# Mutating an antibody against the toxin RelE

The target is the addiction module toxin RelE from Candidatus Gottesmanbacteria.

Target sequence: MELIIHTEVDAFVATLEKPTRSKWTRHLLLLEQYGKALGMPHARKITSTLSELRIRGTQEVRALYAFEQGRICILHAFLKKTQKIPAREIATAEKRRQALTMT

Starting antibody Fv, numbered sequentially along each chain: VH: EVQLQQSGAELVKPGASVKLSCTASGFTTKNYHIHWVKQRPEQGLEWIGRIDLEDGSTRYDPKFQGKATITADTSSNSAYLQVSSLTSEDTAVYYCARDMGPIPVLKYWGQGTSVTVSS VL: DIQMTQTTSSLSASLGDRVTISCRASQDIDKFVNWYQQKPDGTVKLLIYYAELLRSGVPSRFSGSGSGTDYSLTISNLEQEDVATYFCQQFDSAPATFGGGTKLEIK

A model of the two together, with the target as the first chain:
């Protein structure tokens, strides 16, 4: 299953420290390999359409992704600051997801 | 299924240039690269460089800078490798390969194009 | 540049054998290594990526392992179709470099 990375996600990942970027790459590889079967501790479902990729370590990174048109779409990524994912992060990912389905 | 079809074998003279093609089919994807790999007779594989088919950006192994030029034509979903100032050292099979998008794992390979440089 | 070394250039084994092919990096590459198979006709295929992840459609008798600088590809229950040259490749940093290859033959 192919991975599609939103350009803002690529920009965000470029700001991370190298150990975190390596973990990011590892988590993308796991997601590509396992798809919907990828679960805790690496991933979990958060809405009917969105799932969360969990990169833990000195930088705590979360990425919101969806399965659309046979592809894995990485829509939004951010540093975890709170126990719950802020609604603005979910809204950003959902807006980007909807833009993909307009075609 | 993703397929990469490469152009046919080339017999060329020293000092000339050659332009090889690689056409991708079986998918429509964003943010992936086409890589070029050289294999001299009875030798291992050497990474030459890669190109992003969307924006045309390239990266090369420094030892191929000035020798190899990678270009793309997004309308035909094709990448090209030009090898200039040919010598016997350029006699090789040249492979194109497609990665896994943002991850430089060469998942799909073309059949290879044989280039023979002879006087 | 990161150098990838496969000290065994040629290996002979019997059908049904378990074979291990080794690859060493000149520095820690944190499992950023792939394994490729090149058949005698020149066809190249990805087998293993990120040291241990099996590409879909590759037989489960292939496995990969390692960490740090030392990596290996294992073929259990060797079959005739496994006659090939096997290459490791690091993708920790550019340029992506290949090992010299290990040619596997059936005796």
């Amino acid at each position: 299953m192919e991975l599609i990375i939103h350009t803002e996600v690529d920009a965000f990942v470029a700001t991370l420290e190298k150990p975190t970027r390596s973990k990011w790459t590892r988590h993308l590889l796991l997601l590509e390999q396992y798809g919907k079967a990828l679960g805790m501790p690496h991933a979990r479902k958060i809405t009917s359409t969105l799932s969360e990729l969990r990169i833990r370590g000195t930088q705590e990174v979360r990425a919101l992704y969806a399965f659309e048109q046979g592809r894995i779409c990485i829509l939004h990524a951010f540093l975890k600051k709170t126990q719950k994912i802020p609604a603005r992060e979910i809204a950003t990912a959902e807006k980007r997801r909807q833009a993909l389905t307009m075609t | 299924e993703v397929q990469l079809q490469q152009s046919g074998a080339e017999l060329v003279k020293p000092g000339a240039s050659v332009k090889l093609s690689c056409t991708a089919s079986g998918f429509t994807t964003k943010n992936y690269h086409i890589h070029w790999v050289k294999q001299r007779p009875e030798q291992g594989l050497e990474w030459i460089g890669r190109i992003d088919l969307e924006d045309g950006s390239t990266r090369y192994d420094p030892k191929f800078q000035g020798k190899a030029t990678i270009t793309a034509d997004t309308s035909s979903n094709s990448a090209y490798l030009q090898v200039s100032s040919l010598t016997s050292e350029d006699t090789a099979v040249y492979y194109c390969a497609r990665d896994m998008g943002p991850i430089p794992v060469l998942k799909y390979w073309g059949q290879g194009t044989s280039v023979t440089v002879s006087s | 540049d990161i150098q990838m070394t496969q000290t065994t250039s040629s290996l002979s084994a019997s059908l049904g054998d378990r074979v291990t092919i080794s690859c060493r990096a000149s520095q820690d590459i944190d499992k950023f290594v792939n394994w490729y198979q090149q058949k005698p006709d020149g066809t190249v295929k990805l087998l293993i990526y990120y040291a241990e992840l099996l590409r879909s459609g590759v037989p489960s008798r292939f496995s990969g392992s390692g960490s740090g600088t030392d990596y290996s590809l294992t073929i259990s229950n060797l079959e005739q179709e496994d006659v090939a040259t096997y290459f490791c490749q690091q993708f920790d940093s550019a340029p992506a470099t290949f090992g010299g290859g290990t040619k596997l033959e059936i005796k």

All structures and outcomes here are computed predictions, unverified by measurement.

## Light F91→T

Q: Light F91 rests against target L29. How does F91→T change affinity?

A: It probably lowers it sharply. The variant has no reliable modelled pose, so the starting design remains the reference, the best so far. Small, polar threonine likely covers the leucine poorly.

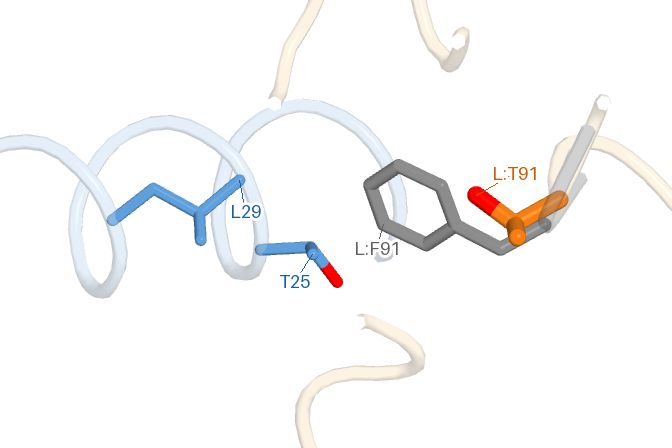
Light F91→T near target T25 and L29, with the old side chain gray, the new one orange and target residues blue. In every panel, a dashed line is a polar contact in that particular model; the text goes by what most predictions agree on, which may be fewer bonds.

## Heavy T28→I and light F32→Y

Q: Heavy T28 grazes target R71, and light F32 lies against target S22 and T25. Is T28→I with F32→Y a gain or a loss for binding?

A: A large predicted loss, with no dependable placement on the target. The added hydroxyl might crowd the helix, but either mutation could be responsible.

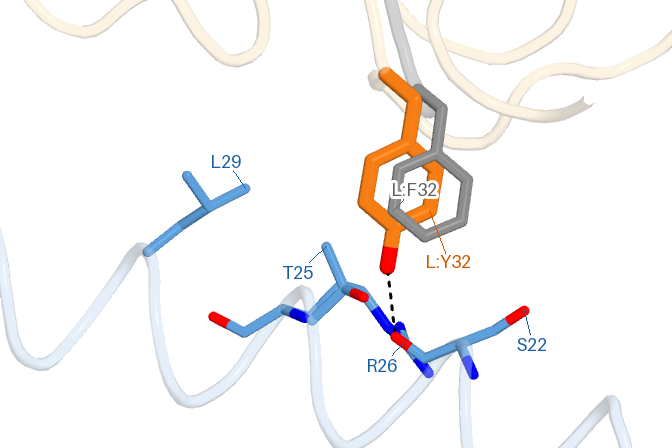
Light F32→Y beside target S22, T25, R26 and L29.

## Heavy T28→D

Q: Heavy T28→D, at that same glancing contact with target R71, would impair recognition. True?

A: Not true; predicted recognition improves, and this becomes the reference. D28 still only brushes R71, but target E2 gains a hydrogen bond from heavy Y32 and a salt bridge from heavy K107. A negative charge near arginine may help, as may a shift in the neighboring loops.

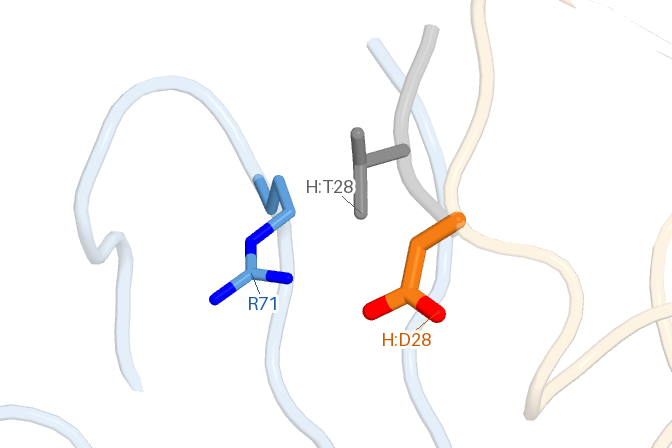
Heavy T28→D near target R71.

## Light L54→Y

Q: Light L54 just reaches target Q33 in the reference. What does L54→Y do to affinity?

A: It probably lowers it greatly, and no convincing complex emerges. So faint a contact does not explain the result, though the bulky ring might disturb its own loop.

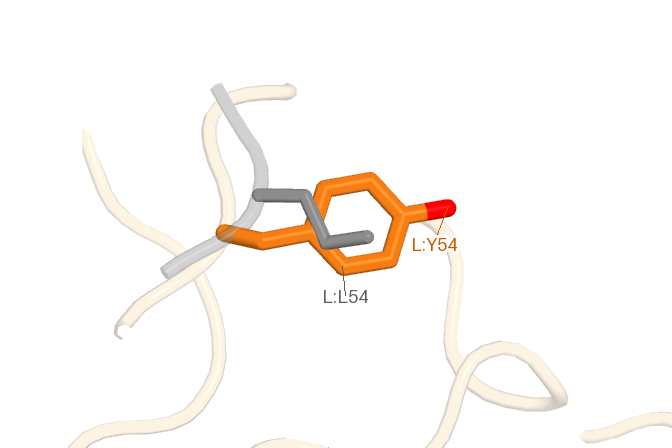
Light L54→Y, with no target residue close enough to show.

## Heavy R98→K and light F32→M

Q: Heavy R98 forms a salt bridge with target E2, while light F32 meets target S22 and T25. Does binding gain or lose from R98→K with F32→M?

A: It loses heavily in the prediction, and the pose becomes uncertain. Lysine keeps the charge but lacks arginine's forked tip, and methionine lacks a flat ring. Either difference could matter.

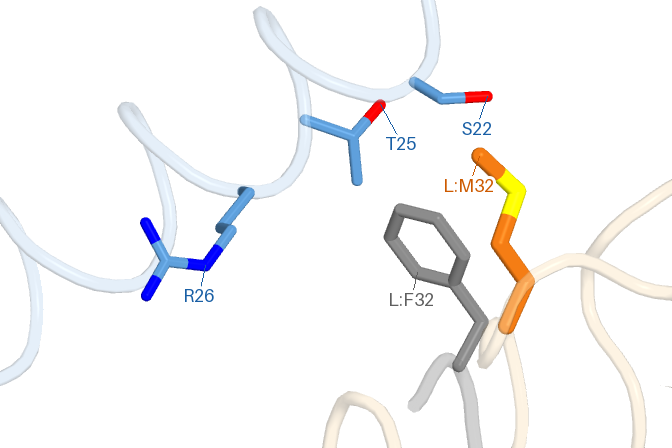
Light F32→M beside target S22, T25 and R26.

## Light Y50→V

Q: Light Y50 lies across target R26 and L29. Is it true that Y50→V would impair recognition?

A: True, it is predicted to suffer badly, leaving no trustworthy pose. Valine is probably too short to span the helical surface that the ring covers.

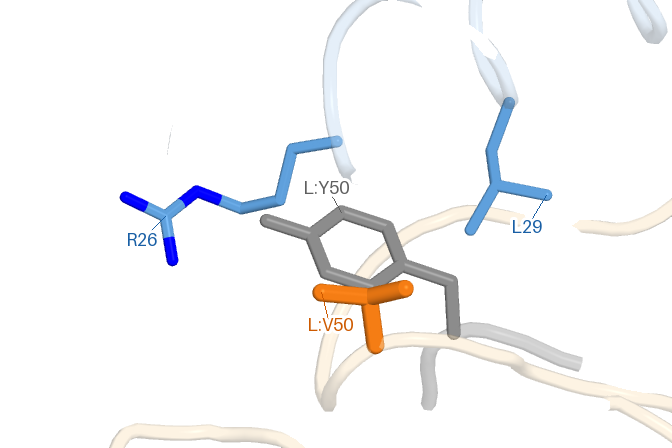
Light Y50→V near target R26 and L29.

## Light L53→F

Q: Light L53 sits against target L29 and Q33. How does affinity respond to L53→F?

A: It is predicted to rise, and the mutation is kept. F53 has the same partners, perhaps covering them better with its broad ring. Heavy P102 now reaches target L3 and L28, and heavy I103 trades target T25 for L3. This shift in hydrophobic packing may outweigh the loss of heavy K107's salt bridge to target E32.

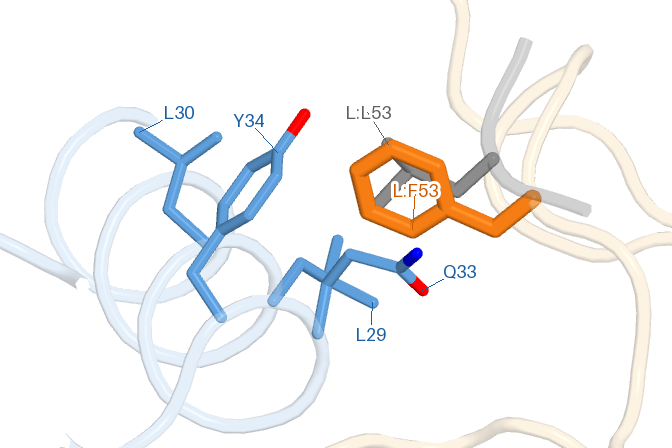
Light L53→F among target L29, L30, Q33 and Y34.

## Heavy R98→Y and heavy P102→T

Q: Heavy R98 pairs with target E2, and heavy P102 nestles among target L3, I5 and L28. Are R98→Y and P102→T together a gain or a loss?

A: Seemingly a severe loss, with no credible modelled complex. Tyrosine cannot make the salt bridge, and threonine brings polarity to a greasy patch, but their effects cannot be separated here.

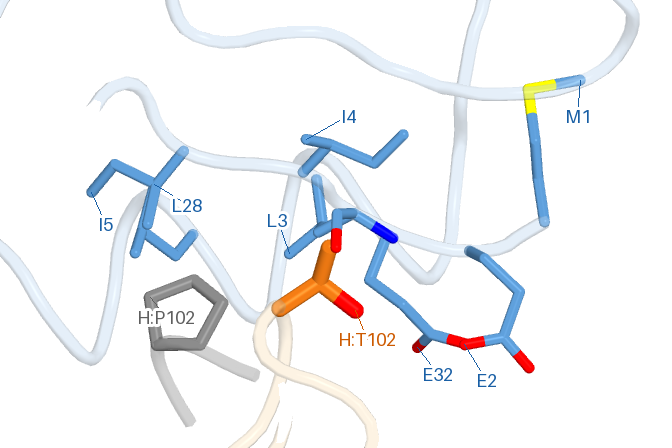
Heavy P102→T, laid onto the earlier design's pose, near target E2, L3, I4, I5, L28 and E32.

## Heavy Y32→F

Q: Heavy Y32 leans on target E2 and hydrogen-bonds to it. Y32→F would impair recognition: true or false?

A: False; computed recognition improves, giving a new reference. The hydrogen bond goes, but the ring stays against E2 and also meets target I4. A fully nonpolar ring probably suits that isoleucine better.

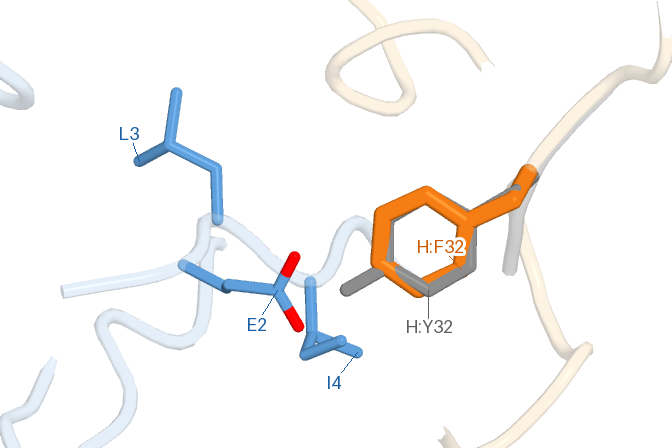
Heavy Y32→F beside target E2, L3 and I4.

## Heavy M100→I and light V33→L

Q: Heavy M100 presses against target E32, while light V33 has no lasting target contact. How do M100→I and V33→L change affinity?

A: They probably lower it a great deal. I100 only skims target L29 and E32, heavy P102 loses target L3 and L28, and heavy F32 loses target E2. Gains elsewhere, including heavy K107's restored bridge to target E32, apparently cannot compensate.

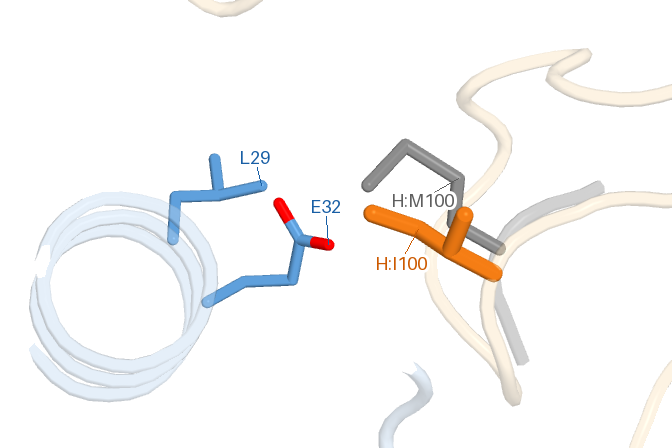
Heavy M100→I near target L29 and E32.

## Heavy G101→A

Q: Heavy G101, in the CDR-H3 loop, makes no consistent target contact. Is G101→A a gain or a loss for binding?

A: A predicted loss. Alanine finds no steady partner, heavy P102 and I103 leave target L3, and heavy F32 leaves target E2. Glycine may allow a backbone shape that positions the loop.

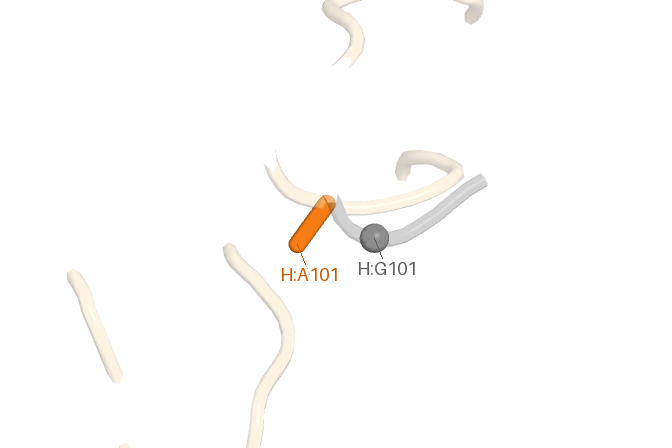
Heavy G101→A, with no target residue near enough to draw.

## Light Y49→F

Q: Light Y49, a framework residue, contacts target L29 and E32 and hydrogen-bonds to target E32 and Q33. Y49→F would impair recognition. True?

A: True, and severely so in the model, which finds no reliable pose. Only the hydroxyl is removed, so its hydrogen bonding likely anchors this part of the interface.

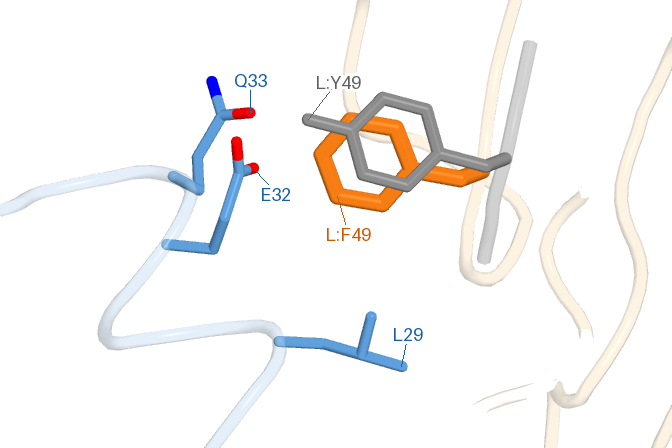
Light Y49→F beside target L29, E32 and Q33.

## Heavy E54→G and heavy D55→S

Q: Neither heavy E54 nor D55, both in CDR-H2, steadily touches the target. What happens to affinity with E54→G and D55→S?

A: It is expected to rise, and both mutations join the reference. Neither new residue engages the target, so contacts offer no explanation. Shedding negative charge or loosening the loop might help.

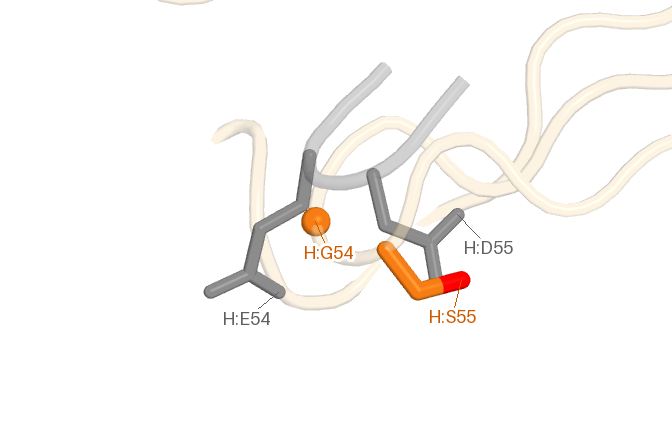
Heavy E54→G and D55→S, with no target residue close enough to appear.

## Heavy M100→I and light V33→L on the updated reference

Q: Heavy M100 still meets target E32, and light V33 still lacks a steady target partner. With CDR-H2 changed, is M100→I plus V33→L a gain or a loss?

A: Seemingly a loss in modelled binding. I100 keeps the E32 contact, heavy I103 gains target T25, and light F53 gains target L30. Yet heavy P102 again loses target L3 and L28, and heavy F32 loses target E2, which probably matters more.

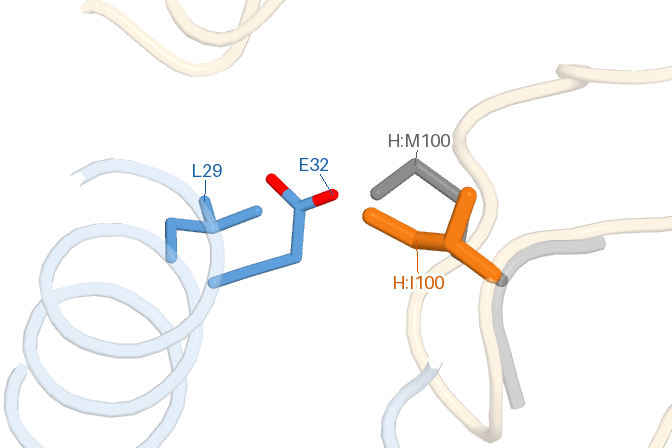
Heavy M100→I alongside target L29 and E32.

## Heavy M100→I and heavy G101→A

Q: Heavy M100 touches target E32, and its neighbor G101 has no regular target contact. Would M100→I with G101→A impair recognition?

A: Yes, predicted recognition falls steeply. I100 holds on to E32 and A101 grazes target L3 and I5, but heavy P102 and F32 lose the same contacts as in the previous variant. Despite gains along the target helix, the pair likely distorts CDR-H3.

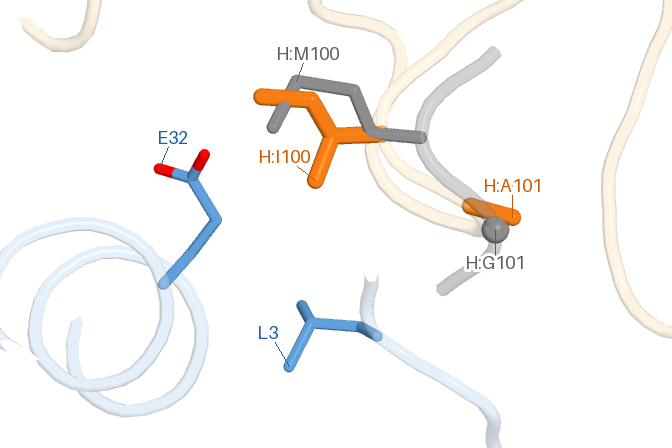
Heavy M100→I and G101→A near target L3 and E32.

## Heavy G101→A on the updated reference

Q: Heavy G101 has no stable partner on the target. How does G101→A alone change affinity now?

A: It probably lowers it. A101 brushes target L3 and I5, while heavy N31, F32 and P102 let go of target I4, E2 and L3, respectively. Even an added methyl group seems to unsettle the fit along the target's first strand.

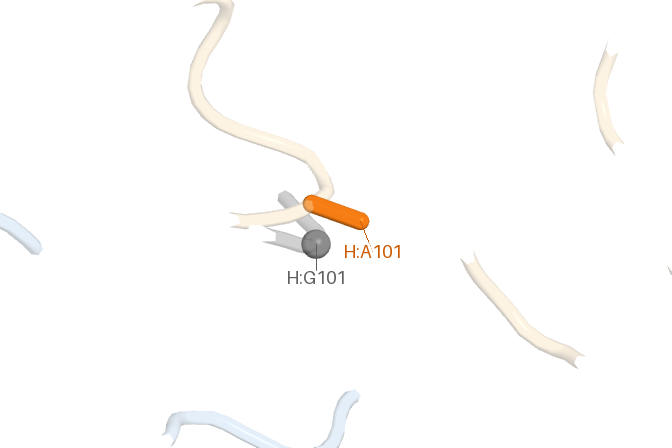
Heavy G101→A, with no target residue within drawing range.

## Heavy M100→I

Q: Heavy M100 rests on target E32. Is M100→I by itself a gain or a loss for binding?

A: A computed loss. I100 only skims target L3 and L29. Heavy P102 loses target L3 and L28, and heavy I103 swaps target L3 for T25. Every variant with I100 loses those P102 contacts, suggesting that branching close to the backbone reshapes the loop.

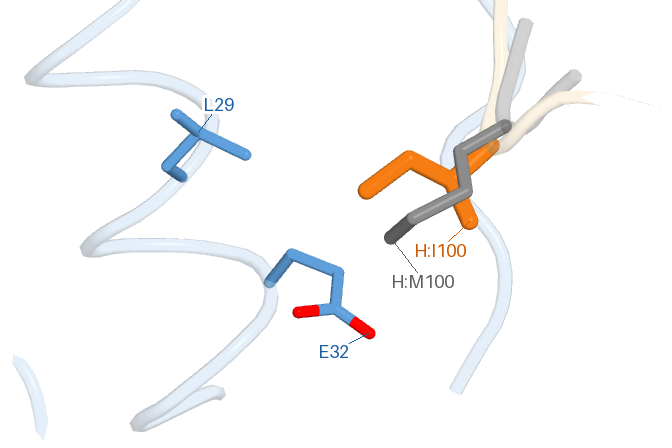
Heavy M100→I shown with target L29 and E32.

## The final design

The best design carries heavy T28→D, Y32→F, E54→G and D55→S, plus light L53→F. It is predicted to be far better than the start, with a confidently modelled interface.

Final sequence: VH: EVQLQQSGAELVKPGASVKLSCTASGFDTKNFHIHWVKQRPEQGLEWIGRIDLGSGSTRYDPKFQGKATITADTSSNSAYLQVSSLTSEDTAVYYCARDMGPIPVLKYWGQGTSVTVSS VL: DIQMTQTTSSLSASLGDRVTISCRASQDIDKFVNWYQQKPDGTVKLLIYYAEFLRSGVPSRFSGSGSGTDYSLTISNLEQEDVATYFCQQFDSAPATFGGGTKLEIK

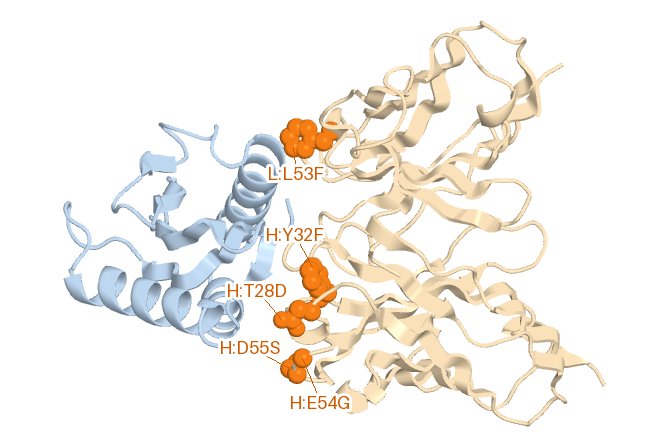
The final complex, with the target pale blue, the binder pale orange and side chains that differ from the start as orange spheres.

## What this target wants from a binder

On the helical surface around target L29, the predictions favor aromatic rings at light Y49, Y50, F53 and F91, with light F32 alongside. Light Y49 appears to need its hydroxyl, which bonds to target E32. At the edge, acidic light D30 and D92 pair with target R26 and K18, though neither was varied.

Around the target's first strand, they favor nonpolar side chains: heavy F32 against target I4, and heavy P102 and I103 against target L3 and L28. Heavy R98 supplies a positive charge for target E2, while unbranched heavy M100 and flexible G101 seem to keep CDR-H3 seated. Farther out, aspartate is favored at heavy 28, as is the glycine and serine pair at heavy 54 and 55.

The predictions argue against small replacements for light Y50 or F91, tyrosine at light 54, isoleucine at heavy 100 and alanine at heavy 101. Extra contacts on the helix appear to be a poor trade when they cost heavy P102 its hold on target L3.